Changing a minibinder against a GIY-YIG domain-containing protein

Target sequence: MPELAESAPVAKPWFVYLVRAENGALYCGISDDPQRRFAQHQSGKGARFFHSSPAQALVFVEACADKGEALRREIAIKRMKKAAKEALILGWERAETIGLTEVPG

Starting binder sequence: SRRMFRELEPAIVAEYSDPRVDLRRPSAILIRLMRRHGYSPERARIAHEYIRQQLRQALAANPRARDPRVRRRIAERVARELVASPYMRRLLQ

Predicted structure:
């Protein structure tokens, strides 16, 4: 497809993400399609982590250049104490708040 | 939306041509733009992260990126590539 060579879809990123369960716990995973993966978690087809407390919200997403970087980042985030994970989430919430006086749905 | 992409390209250029912009932090400007066009917080976050990663990669790959004119040209190229990207279109559609 020569006319699209410069915008070729080859280098699809991988993401590390956090999903909050209804009981407040945080699940960390990686995916090349975090929205689809979150939907799987919500529907019960995802991680067993959510069997006793359903997935509530996708609260953090970070793009990585490839799966290897995402795996390394996942390990790092999993070792964080909860307060550090909450700080990652707060960074996104703060950016959205600064941009809007009310968050449209 | 075609209006979204027409606004997105210059917004990326304006935001990432400035060498003082911290690529490790979310851009309130880009998030606001996507939210104004009706995208959910989740889609806006994912799209923003993809944009940021592409810019980070392109700037890191060019040793002259400290030159503001070179940085602007890189930001313009990446913005054009992003709005033409089948992945970006799928993500925001």
């Amino acid at each position: 497809m020569p006319e699209l060579a410069e915008s070729a879809p080859v280098a699809k990123p991988w993401f590390v993400y956090l999903v909050r369960a209804e009981n407040g716990a945080l699940y960390c995973g990686i995916s090349d399609d975090p929205q689809r993966r979150f939907a799987q978690h919500q529907s019960g087809k995802g991680a067993r982590f959510f069997h006793s407390s359903p997935a509530q919200a996708l609260v953090f997403v970070e793009a990585c250049a490839d799966k290897g970087e995402a795996l390394r980042r996942e390990i790092a985030i999993k070792r964080m104490k909860k307060a550090a994970k909450e700080a990652l989430i707060l960074g996104w919430e703060r950016a959205e708040t600064i941009g809007l006086t009310e968050v449209p749905g | 939306s075609r209006r979204m992409f027409r606004e997105l390209e210059p917004a990326i250029v304006a935001e990432y041509s400035d060498p003082r912009v911290d690529l490790r932090r979310p851009s309130a400007i880009l998030i606001r733009l996507m939210r104004r066009h009706g995208y959910s917080p989740e889609r806006a976050r994912i799209a923003h992260e993809y944009i940021r990663q592409q810019l980070r990669q392109a700037l890191a790959a060019n040793p002259r990126a400290r030159d503001p004119r070179v940085r602007r040209r890189i930001a313009e190229r990446v913005a054009r590539e992003l709005v033409a990207s089948p992945y970006m279109r799928r993500l925001l559609q």

Nothing was measured in a lab; every structure and effect below came from a prediction model.

1. The first step combined Pro41→Arg in the binder's helix 3 with Asn62→Asp in a loop, and it came out ahead in the prediction. Pro41 had only grazed target Glu96, whereas the positively charged arginine packed against that glutamate and formed a salt bridge. Position 62 made no lasting contact in either form. Elsewhere, binder Arg45 lost a hydrogen bond to the backbone of target Leu58, and binder Arg56 lost its salt bridge to target Glu69. Neither change could be credited alone, and both entered the working design.

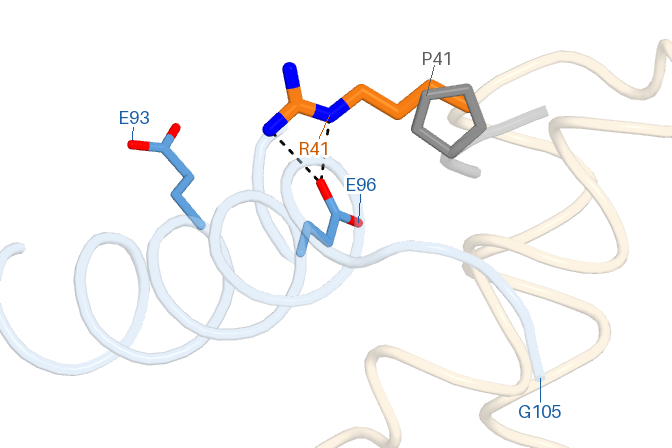
Pro41→Arg beside target Glu93, Glu96 and Gly105, with the old side chain gray, the new one orange and target residues blue. These views use one predicted model apiece and draw its polar contacts as dashes; some don't hold up in repeat predictions, and the text doesn't count them.

2. Glu9→Arg, in helix 1, ranked about level with the working design. Neither side chain touched the target consistently, which probably explained why reversing the charge mattered so little. Binder Tyr87 gained packing on target Phe15, but the change was not kept.

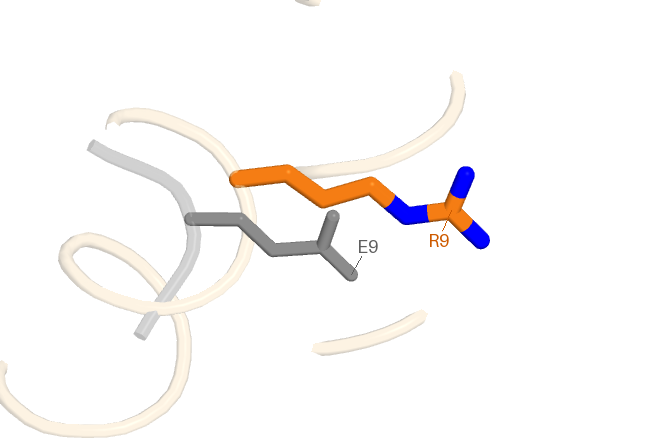
Glu9→Arg, with no target residue near enough to draw.

3. Arg41→Pro, restoring the original residue, came with Glu76→Ala in helix 4, and the predicted effect was positive. The salt bridge from position 41 to target Glu96 disappeared, so it was evidently dispensable. Position 76 had no regular contact before or after. As the binder shifted, its Tyr50 gained a hydrogen bond to the backbone of target Ala11 and its Gln54 packed on target Val10, which may have helped. Both changes were carried forward, along with Asp62.

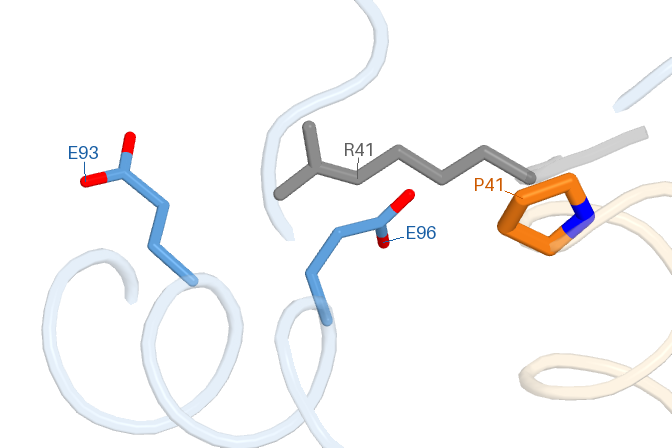
Arg41→Pro near target Glu93 and Glu96.

4. With Glu81→Phe in helix 4 and Leu91→Met in helix 5, the modelled interaction got weaker. Glu81 had packed on target Pro9 and Val10 and hydrogen-bonded to the Val10 backbone. Phenylalanine kept the packing, but its ring has no polar group, and the bond was lost. Methionine touched target Pro13 and Phe15 as leucine had. The missing bond was a plausible cause, though the pairing left that open. Both changes were dropped.

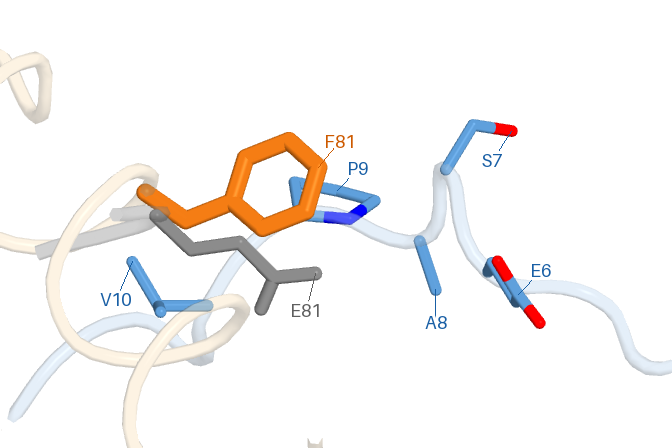
Glu81→Phe beside target Glu6 through Val10.

5. Gln53→Ile and Gln54→His, neighbours in helix 3, together ranked worse. Gln53 had lain along target Ala63, Cys64 and Ala65; in a shifted pose, isoleucine kept Ala63 but otherwise met Val10 and Pro13. Histidine hydrogen-bonded to the backbone of target Val10, whereas Gln54 had bonded to that of Ala11. Binder Tyr50 lost its own bond to Ala11 too. Disturbing these bonds may have been costly, and the working design kept both glutamines.

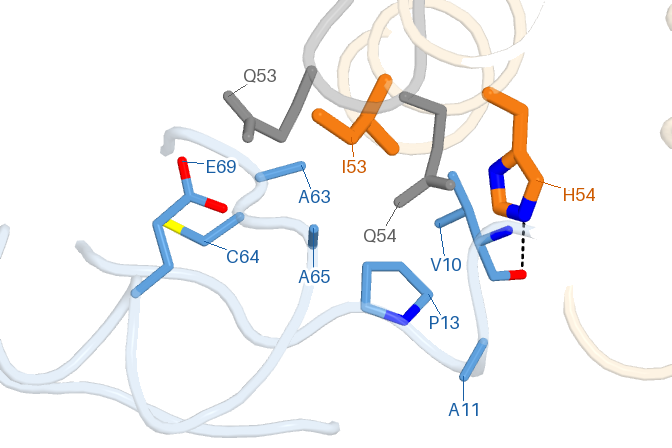
Gln53→Ile and Gln54→His among target Val10, Ala11, Pro13, Ala63, Cys64 and Ala65.

6. Arg45→Phe in helix 3, paired with Glu81→Tyr, fell far behind in the prediction. Arginine had packed on target Trp92 and Ala95, while phenylalanine reached only Trp92 and offered no positive charge to the nearby target Glu96. Tyrosine scarcely met target Val10, giving up the packing and backbone bond of Glu81. Binder Gln54, Leu82 and Tyr87 also lost contacts with that target loop. Either change could have done the damage, and neither was retained.

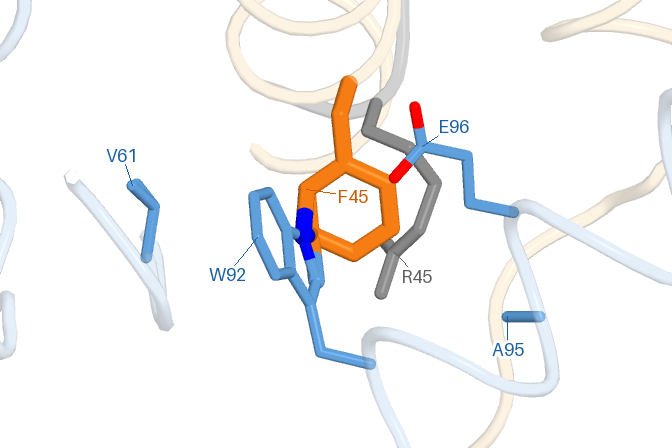
Arg45→Phe near target Val61, Trp92, Ala95 and Glu96.

7. Gln53→Val with Tyr87→Asp in helix 5 had no clear predicted effect. Valine preserved the packing on target Ala63, Cys64 and Ala65, suggesting that position 53 did not need an amide. The small aspartate kept target Pro13 but lost the tyrosine's contacts with Ala11 and Lys12. Binder Arg90 gained a hydrogen bond to the backbone of target Asp32, so gains and losses may have cancelled. The working design stayed as it was.

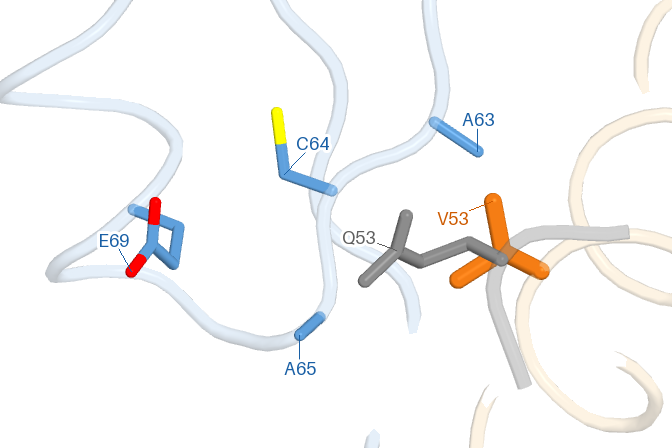
Gln53→Val beside target Ala63, Cys64, Ala65 and Glu69.

8. Leu30→Gln, in helix 2, made the design more likely to bind, by the model. Neither the hydrophobic leucine nor the polar glutamine had a persistent target contact. However, the pose moved, bringing binder Ala28 onto target Glu96 and binder Ile31 onto target Ala95 and Glu96, while binder Leu91 left target Pro13. The benefit was therefore probably indirect, through the seating of helix 2. Gln30 joined the working design.

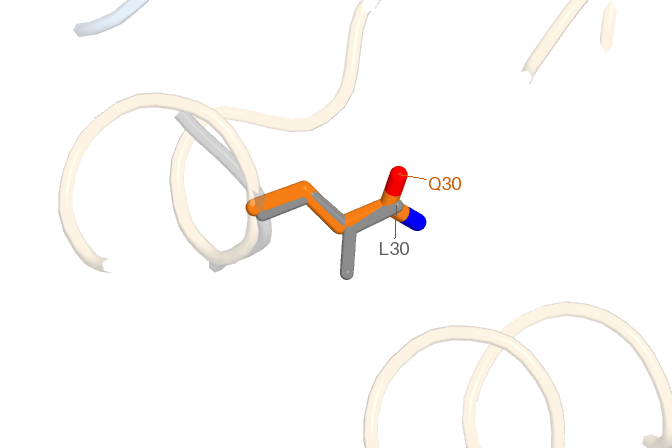
Leu30→Gln, with the old binder overlaid on the new pose and no target residue within drawing range.

9. The predicted effect of Glu49→Phe, in helix 3, was negative. Glutamate had packed on target Glu62 and hydrogen-bonded to the backbone of target Ala63. Phenylalanine instead packed on target Val61 and Trp92, and the binder moved, losing some helix 2 contacts. Hydrophobic packing apparently could not replace a polar anchor on the target strand, and Glu49 stayed.

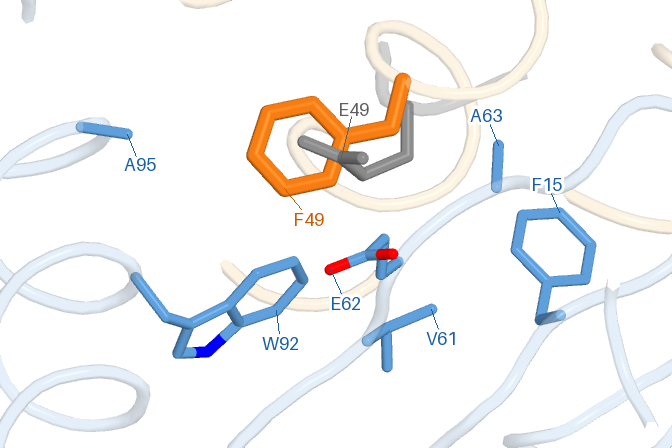
Glu49→Phe among target Phe15, Val61, Glu62, Ala63 and Trp92.

10. Arg25→Tyr, in the loop before helix 2, ranked much worse and was discarded. Arginine had only brushed target Gly99 and Glu102, and tyrosine only brushed Ile98, so direct contacts explained little. In the altered pose, binder Ala28 and Ile31 lost the packing gained in step 8. Removing a positive charge near an acidic stretch of the target may also have contributed.

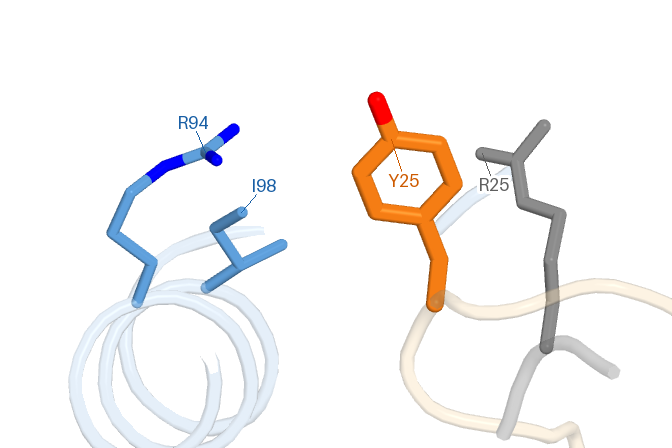
Arg25→Tyr near target Arg94 and Ile98, with the old binder overlaid on the new pose.

11. Ser85→Trp, in the loop between helices 4 and 5, left the modelled interaction far weaker. Serine had hardly touched target Val10, while tryptophan packed on target Pro9. The binder shifted, and its Ala28, Ile31 and Arg35 all lost contacts with target Glu96, including the Arg35 salt bridge. The bulky ring may have won local packing at the expense of the overall fit, and Ser85 remained.

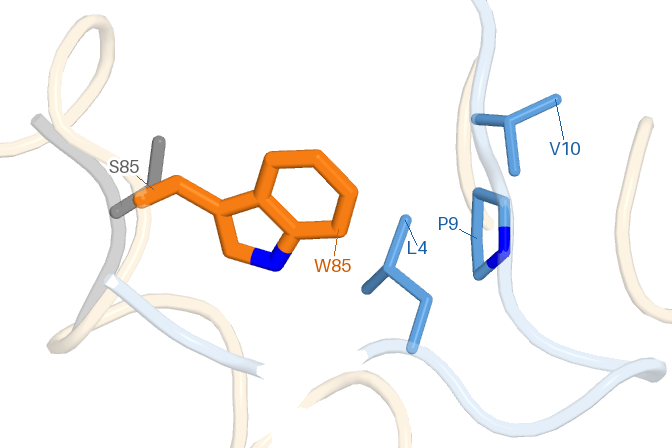
Ser85→Trp beside target Leu4, Pro9 and Val10.

12. Gln54→Asn came out behind in the prediction. Asparagine has the same amide on a side chain one carbon shorter; it still packed on target Val10 but made no hydrogen bond to the Ala11 backbone. The pose changed, and binder Glu81 and Tyr87 each lost a contact with the same loop. Histidine had also missed the Ala11 bond in step 5, suggesting that glutamine's reach and geometry mattered. Gln54 was retained.

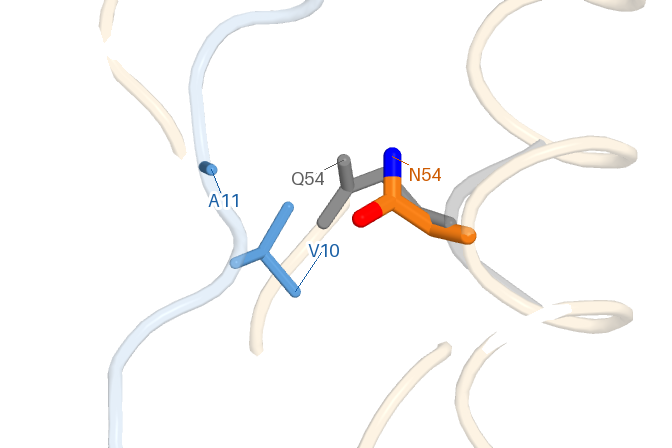
Gln54→Asn next to target Val10 and Ala11.

13. By the model, Glu42→Ala in helix 3 was less likely to bind. Glutamate had packed on target Leu58, whereas alanine made only glancing contact with target Gln35 and Glu96. The binder moved, and its Ala28 and Ile31 lost packing on the target helix. Since Glu42 had formed no salt bridge, its length may have counted for more than its charge. The change was set aside.

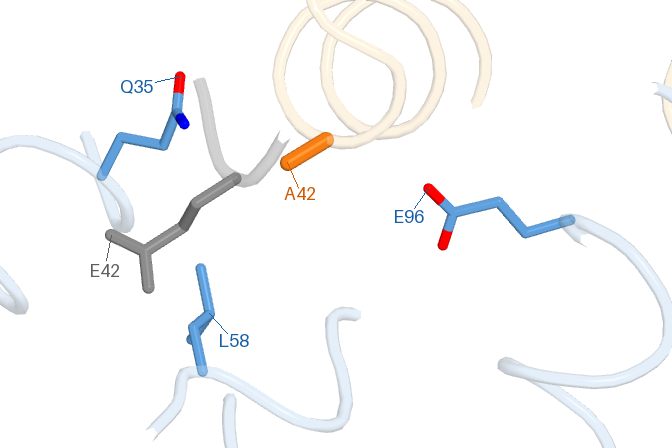
Glu42→Ala near target Gln35, Leu58 and Glu96.

14. Leu91→Phe ranked worse than the working design and was not adopted. Leucine had packed on target Phe15, and phenylalanine kept that contact while adding target Pro13. The contacts did not explain the outcome, but they showed that touching more of the target need not improve a prediction.

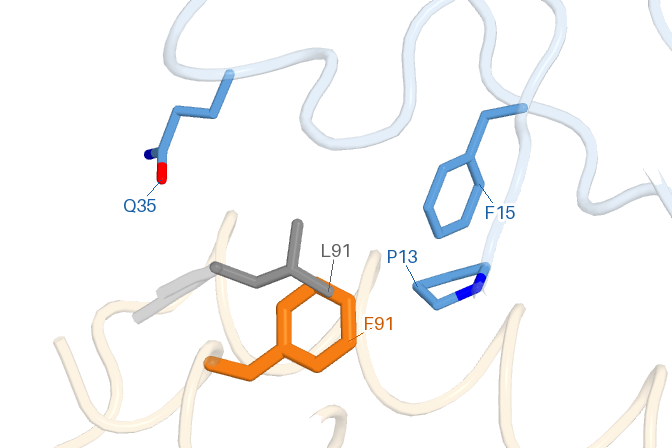
Leu91→Phe beside target Pro13, Phe15 and Gln35.

15. Glu81→Arg had a strongly negative predicted effect. Arginine left target Pro9 and Val10 to form hydrogen bonds with Ser7 and the Ala8 backbone, and binder Ala28 and Ile31 lost packing on the target helix. Like phenylalanine and tyrosine, it lacked the bond to the Val10 backbone, and here no second change clouded the comparison. That bond, which a carboxylate is well suited to accept, was probably valuable. Glu81 stayed.

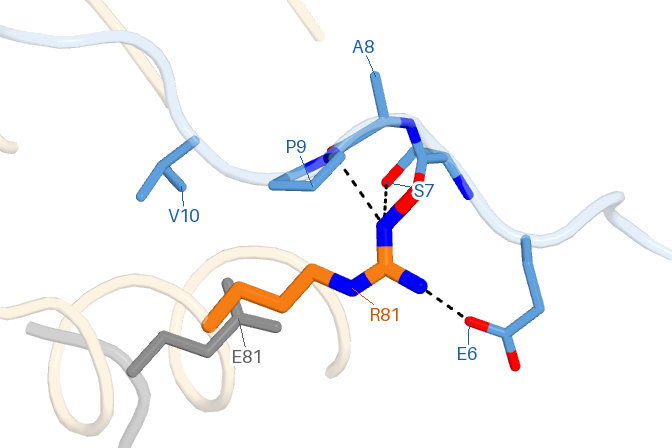
Glu81→Arg alongside target Glu6 through Val10.

16. Arg56→Tyr, in helix 3, left the prediction essentially unchanged. Arginine had made only faint contact with target Ala63, and tyrosine made no consistent contact. With its starting salt bridge gone since step 1, this position seemed to contribute little. The working design kept Arg56.

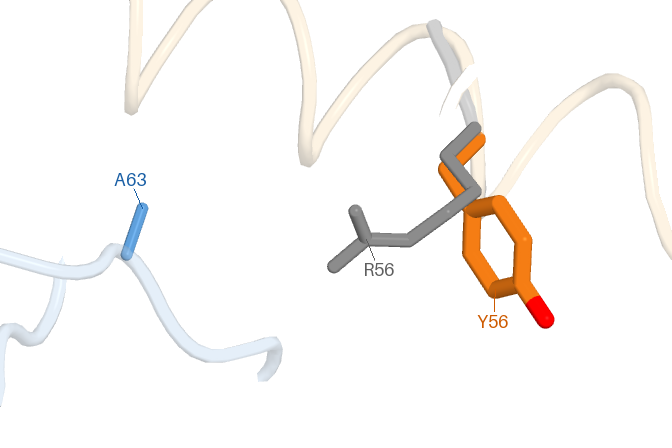
Arg56→Tyr near target Ala63.

17. After Arg32→Val in helix 2, the modelled interaction was weaker. Arginine had hydrogen-bonded to the backbone of target Glu96 and packed on target Leu100; the short, nonpolar valine did neither. The pose shifted, and binder Pro26, Ala28 and Ile31 lost contacts with target Ala95 or Glu96. Arg32 appeared to help hold helix 2 against the target, so it was kept.

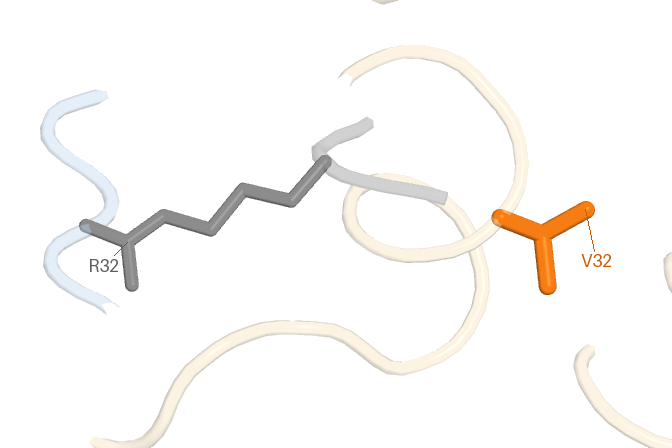
Arg32→Val, with the old binder overlaid on the new pose and no target residue close enough to show.

The best design overall was the working design from step 8, which differed from the start by Leu30→Gln, Asn62→Asp and Glu76→Ala. It ranked far better than the start and had a confidently predicted interface, although none of these residues made a lasting target contact.

Final binder sequence: SRRMFRELEPAIVAEYSDPRVDLRRPSAIQIRLMRRHGYSPERARIAHEYIRQQLRQALAADPRARDPRVRRRIAARVARELVASPYMRRLLQ

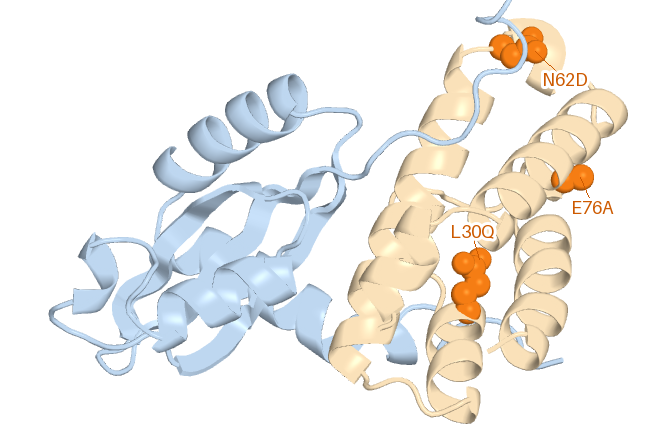
The whole final complex, with the target pale blue, the binder pale orange and side chains that differ from the start as orange spheres.

Against this target, the predictions favor polar side chains that reach exposed backbone: binder Glu81 to target Val10, binder Gln54 and Tyr50 to target Ala11, and binder Glu49 to target Ala63. Around target Trp92, Ala95 and Glu96, they favor long, positive side chains, with binder Arg32 bonding to the backbone and Arg35 and Arg45 forming salt bridges to Glu96, supported by packing from Ala28 and Ile31. Binder Ile46 supplies hydrophobic packing on target Phe15, Pro34, Val61 and Trp92, though it was never varied. Leucine suits binder position 91 against target Phe15, and the longer glutamate is preferred to alanine at 42 against target Leu58.

The predictions argue against aromatic replacements at binder positions 25, 49, 85 and 91, shorter side chains at 32, 42 and 54, and giving up the glutamate at 81. Positions 9 and 56 look tolerant. Above all, the predictions favor keeping the backbone hydrogen bonds and the seating of helix 2 over adding bulk for extra contact.